The target is the L-amino acid N-acyltransferase YncA from Paraliobacillus ryukyuensis: MKIREAVLGDHQAIAKVHVDSWRETYRGIVPQTYLNQLSYADRATLWEKIIASDNTVFVAENEAGDIIGFGNGGKERSGDYPNYQGEVYALYLLTDYQQHGIGKKIVKEIASHLKGLQLNGVLIWVLADNPSVGFYQAIGGKKVDEESVDIGGKQLIEAAYGFDQTIFKS

The starting binder is a nanobody (VHH): QVQLVESGGGLVQAGGSLRLSCAASGSIRRIYEMGWYRQAPGKERELVAAIDVPLNITYYADSVKGRFTISRDNAKNTVYLQMNSLKPEDTAVYYCAADRIMSGFDYWGQGTQVTVSS

The target site combines helical residues, including H18, W22, Y34, R43 and I50, with strand residues such as Y89, E147 and E158 and a loop carrying R77 and D80. Numbering is sequential along each chain, without an antibody scheme. Mutations are always in the binder, and their contact partners are in the target. All structures and effects come from computation, not experiment. The reference is the best design so far, initially the starting nanobody.

## Variant 1: Y32W+Y59Q

Y32 in CDR1 rests against target Y89, and Y59 in CDR2 against K49. The pair is predicted to be tolerated, without gain, and the reference stays. W32 keeps Y89 and reaches I50, while Q59 hydrogen-bonds to K49. Both apparently preserve what the tyrosines provide.

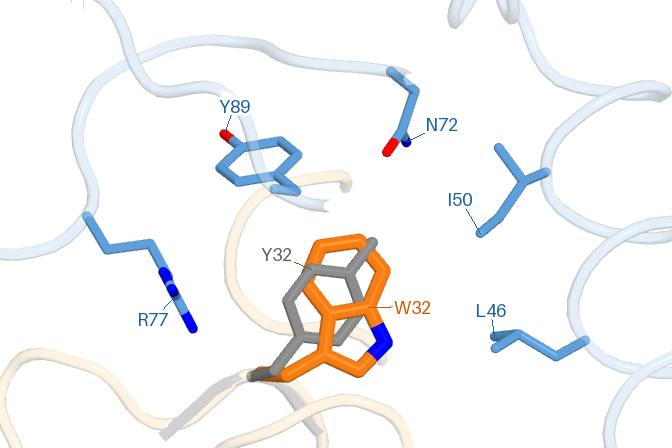
Y32W near target I50 and Y89, with the old side chain gray, the new one orange and target residues blue. The close-ups each come from a single predicted structure, whose polar contacts are dashed; a bond that most other predictions lack is treated as absent in the text.

## Variant 2: D99W+R100I

In CDR3, D99 grazes target R43, while R100 forms salt bridges with E147 and E158 and a backbone hydrogen bond to R77. The variant scores far below the reference and is dropped. The model cannot place it reliably. Losing a positive charge beside two glutamates is a plausible cause, but the bulky tryptophan may also interfere.

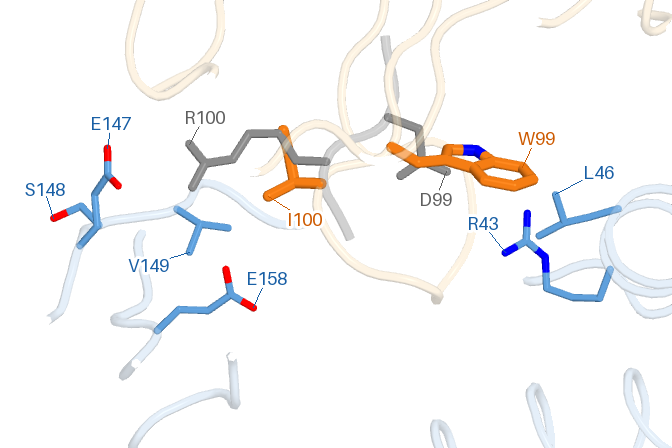
D99W+R100I with target R43, E147 and E158.

## Variant 3: I101L+M102L

In CDR3, I101 contacts target W22 and I151, while M102 lies against W47, Y89 and A90 and bonds through its backbone to H18 and R43. The modelled interface deteriorates, so neither mutation is kept. L101 has the same partners. L102 retains the bonds and Y89 but trades W47 and A90 for L46, suggesting that its branched shape fits less well.

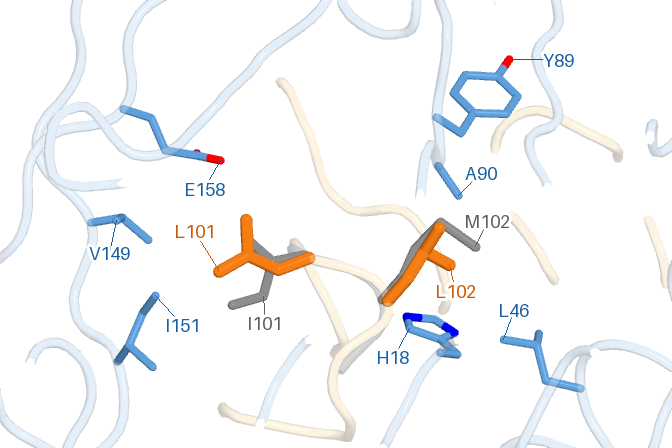
I101L+M102L among target H18, L46, Y89 and I151.

## Variant 4: I57L+I101P

I57 in CDR2 touches target I50 and S53; I101 touches W22 and I151. By the model, this variant is less likely to bind, and it is set aside. The pose shifts, with L57 on target K49 and P101 on R77. Proline may distort CDR3 and draw it away from its hydrophobic patch.

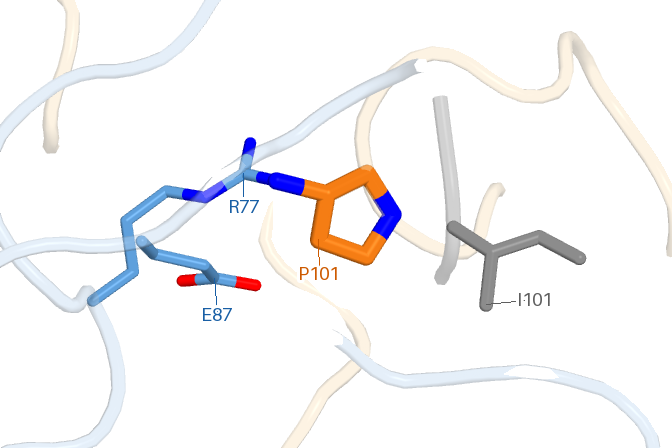
I101P near target R77 and E87, with the old binder laid onto the new pose.

## Variant 5: M102A+S103G

M102 sits against target W47, Y89 and A90, and its neighbor S103 touches W22 and hydrogen-bonds to Y34. The pair is predicted to be advantageous and becomes the reference. A102 keeps only the backbone bond to H18, and G103 makes little contact. Elsewhere, binder E33 gains a salt bridge with target R43, and framework Y37 and L47 reach target D42. A slimmer loop may let the nanobody settle closer to this helix.

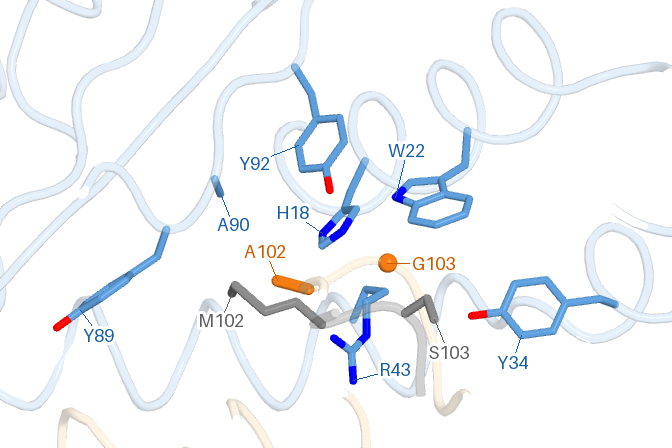
M102A+S103G with target H18, W22, Y34 and R43.

## Variant 6: Y32S+L55D

Y32 leans on target Y89, as does L55 in CDR2, which also contacts I50 and N55. The prediction is severely damaging, and the reference stands. No dependable pose emerges. Small or charged polar side chains probably cover this largely nonpolar surface poorly.

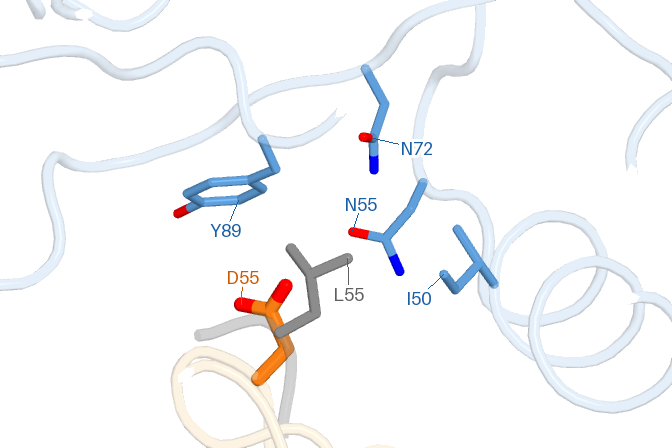
L55D near target I50, N55 and Y89, with the variant laid onto the earlier design's pose.

## Variant 7: L55V+G104Y

L55 spans target I50, N55 and Y89, and G104 in CDR3 makes a backbone hydrogen bond to Y34. The modelled interface deteriorates sharply, and the pair is discarded. V55 has no lasting contact. Y104 presses against target H18, W22, L38 and R43, while the contacts gained in variant 5 disappear. Valine may be too short, and tyrosine may prop the binder away from the helix.

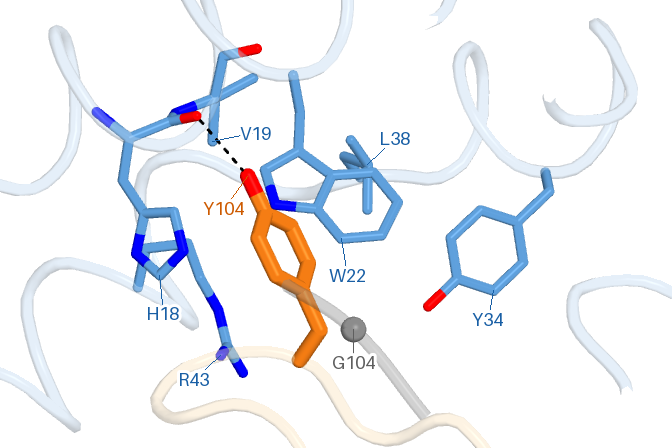
G104Y among target H18, W22, Y34, L38 and R43.

## Variant 8: D52F+R100K

D52 in CDR2 touches target L46; R100 pairs with E147 and E158 and hydrogen-bonds to R77 and S148. This variant scores above the reference and replaces it. F52 covers target L46, I50 and Y89, while K100 keeps the E147 salt bridge and touches V149. An aromatic ring likely suits that hydrophobic patch better than a carboxylate, although neither mutation is tested alone.

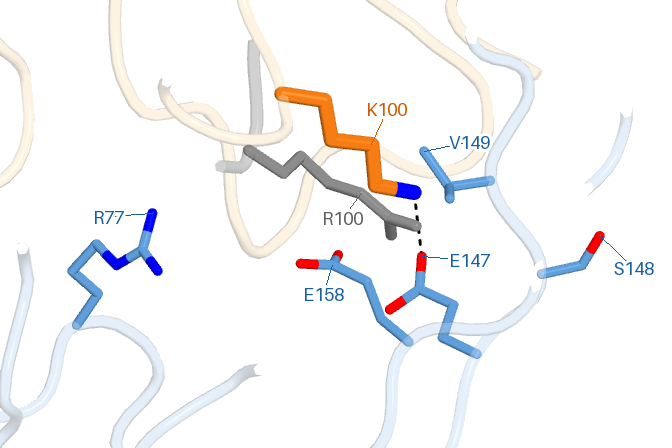
R100K with target R77, E147, V149 and E158.

## Variant 9: L55Y+Y59D

L55 now contacts target N55 and Y89, and Y59 lies along T45, L46 and K49. Binding is much less likely, by the model, so the reference holds. Y55 adds I50 and a hydrogen bond to N72, and D59 forms a salt bridge with K49. However, binder F52 loses target I50 and Y89. The new polar contacts probably cannot repay the packing lost at positions 52 and 59.

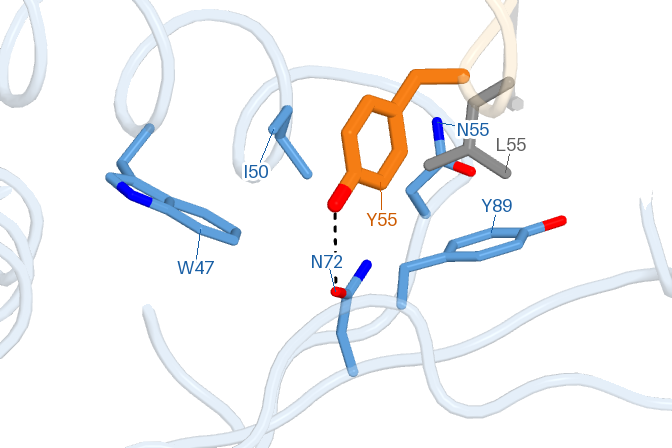
L55Y beside target I50, N55, N72 and Y89.

## Variant 10: Y32I+I101L

Y32 contacts target R77 and Y89, hydrogen-bonding to the latter's backbone; I101 sits among W22, V149, I151 and E158. The modelled interface improves, and both mutations carry forward. I32 retains the packing without the bond. L101 adds target L127 and a backbone bond to Y92, and binder K100 and A102 gain backbone bonds to target R77 and R43, respectively. CDR3 seems better seated, which hints that M102L is the liability in variant 3, though the background differs.

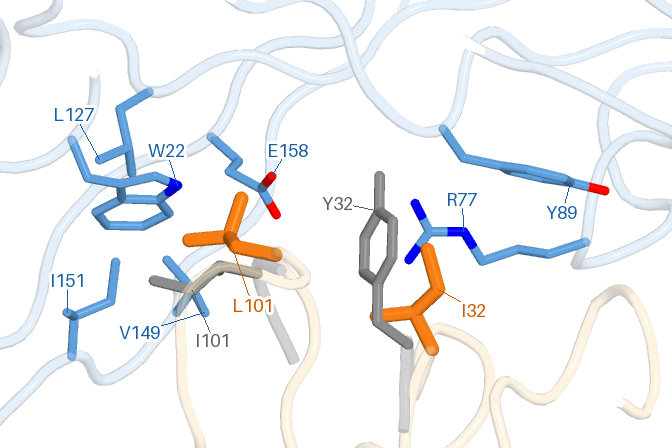
Y32I+I101L with target W22, R77, Y89, L127 and I151.

## Variant 11: R29K+I57V

R29 in CDR1 pairs with target D80 and bonds to the S78 backbone; I57 touches K49 and I50. The variant scores level with the reference and is not adopted. K29 preserves the salt bridge and V57 both contacts, so similar chemistry appears sufficient.

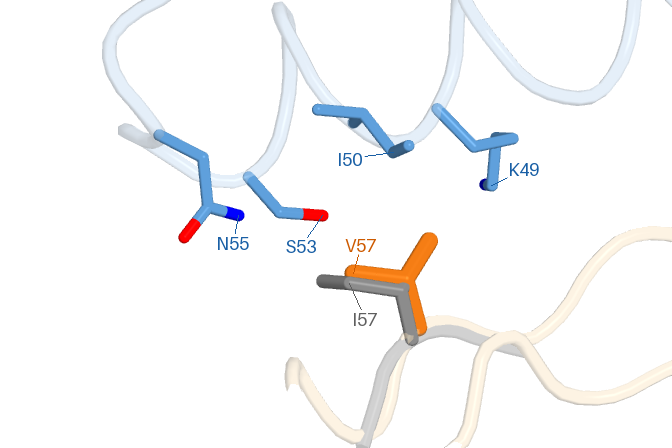
I57V near target K49, I50 and S53.

## Variant 12: V53I+T58P

In CDR2, V53 has no consistent partner and T58 only brushes target K49. These mutations are predicted to be tolerated, leaving the reference unchanged. I53 and P58 remain just as peripheral, which probably explains the neutral result.

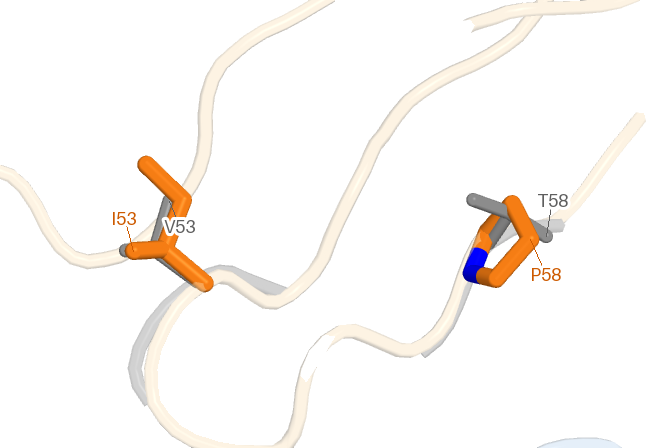
V53I+T58P, with no target residue close enough to draw.

## Variant 13: P54L+F105M

P54 in CDR2 rests on target Y89, and F105 in CDR3 skims Y34 and R43. The pair is predicted to be damaging and is dropped. L54 adds target R77, but binder I32 loses target R77 and Y89, and binder K100 loses its backbone bond. M105 stays marginal. The larger leucine may displace its neighbors.

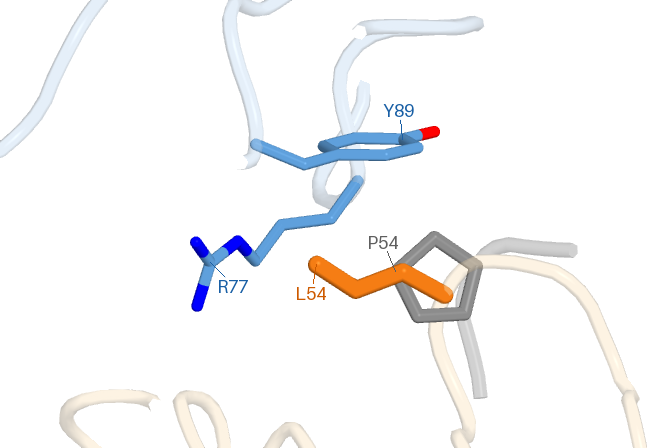
P54L beside target R77 and Y89.

## Variant 14: I32Q+K100G

I32 lies against target R77 and Y89; K100 touches V149 and makes a backbone bond to R77. The variant scores below the reference, which is retained. Q32 exchanges packing for a hydrogen bond to the Y89 backbone, G100 hardly reaches the target, and binder L101 loses target V149. Reduced packing and the missing positive charge could both contribute.

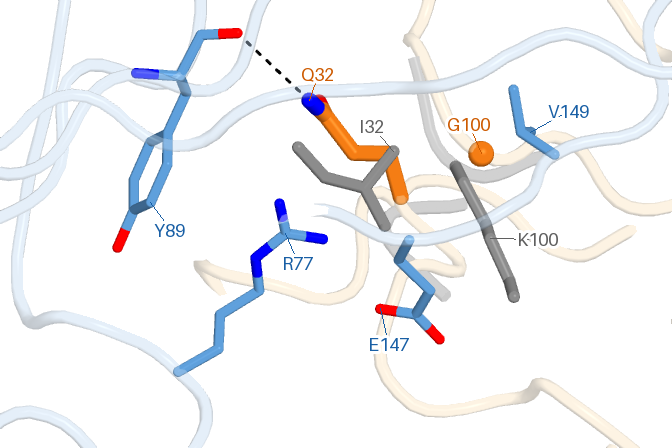
I32Q+K100G with target R77, Y89, E147 and V149.

## Variant 15: Y59K+Y107P

Y59 covers target T45, L46 and K49 and hydrogen-bonds to R43. Y107 in CDR3 touches target D150 and bonds to its backbone. The modelled interface deteriorates greatly, and neither mutation is kept. K59 pairs with target D42 but sits near the positive R43, while P107 has no stable contact. Binder R30 also loses its bonds to target R77 and E147. Charge repulsion and the loss of both tyrosines may unsettle the wider interface.

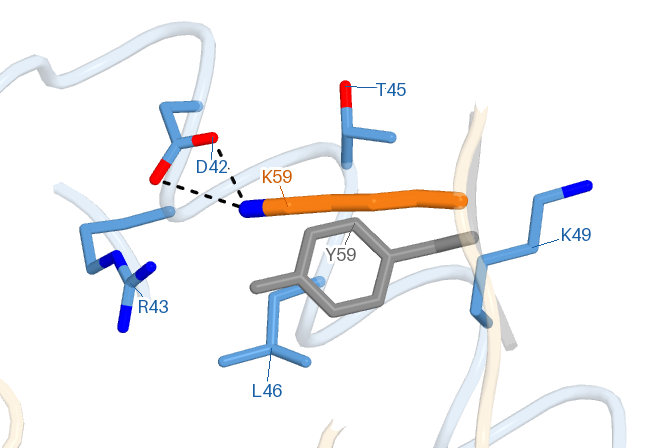
Y59K near target D42, R43, T45 and K49.

## Variant 16: A102Q+F105V

A102 makes backbone bonds to target H18 and R43, and F105 lightly touches Y34 and R43. By the model, the variant is about as likely to bind as the reference, which stays. Q102 keeps the H18 bond and V105 remains peripheral. Position 102 apparently need not be tiny, at least with G103 beside it.

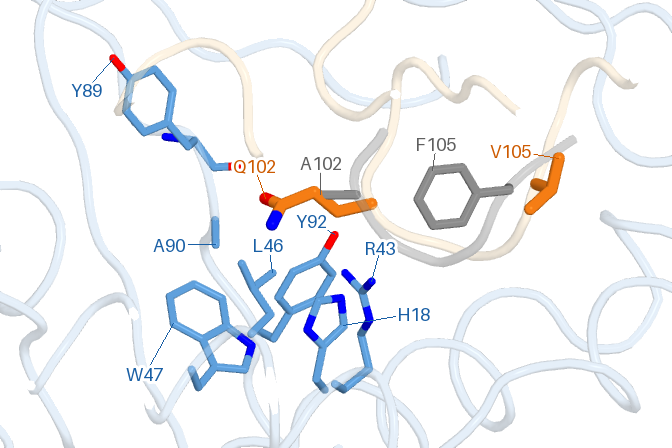
A102Q+F105V with target H18, R43, W47 and Y89.

## The final design

The best design is variant 10, which carries Y32I+D52F+R100K+I101L+M102A+S103G and scores far above the start, with a confidently predicted interface.

Its sequence is: QVQLVESGGGLVQAGGSLRLSCAASGSIRRIIEMGWYRQAPGKERELVAAIFVPLNITYYADSVKGRFTISRDNAKNTVYLQMNSLKPEDTAVYYCAADKLAGGFDYWGQGTQVTVSS

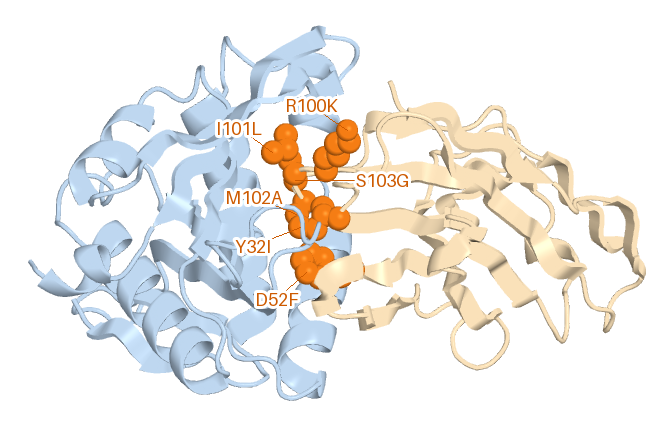
The final complex, with the target pale blue, the binder pale orange and side chains that differ from the start as orange spheres.

## What this target wants

Because all mutations come in pairs, preferences at single positions are inferences. The predictions favor hydrophobic cover around target L46, I50 and Y89, supplied by binder I32, F52, P54, L55 and I57. Binder position 59 does best uncharged, as tyrosine or glutamine, beside a helix that binder E33, Y37 and L47 also engage.

In CDR3, they favor a positive residue at 100, leucine at 101 against target W22, L127 and I151, and a compact stretch at 102–104 whose backbone bonds to target H18, R43 and Y34. Binder R29 and R30 supply positive charge for target D80, E147 and E158, and binder Y107 holds target D150.

Variants fare poorly when they put charge at binder position 55 or 59, resize L55, remove the charge at 100, add bulk at 54 or 104, or place proline at 101 or 107. In these predictions, a new hydrogen bond or salt bridge seldom compensates for lost packing.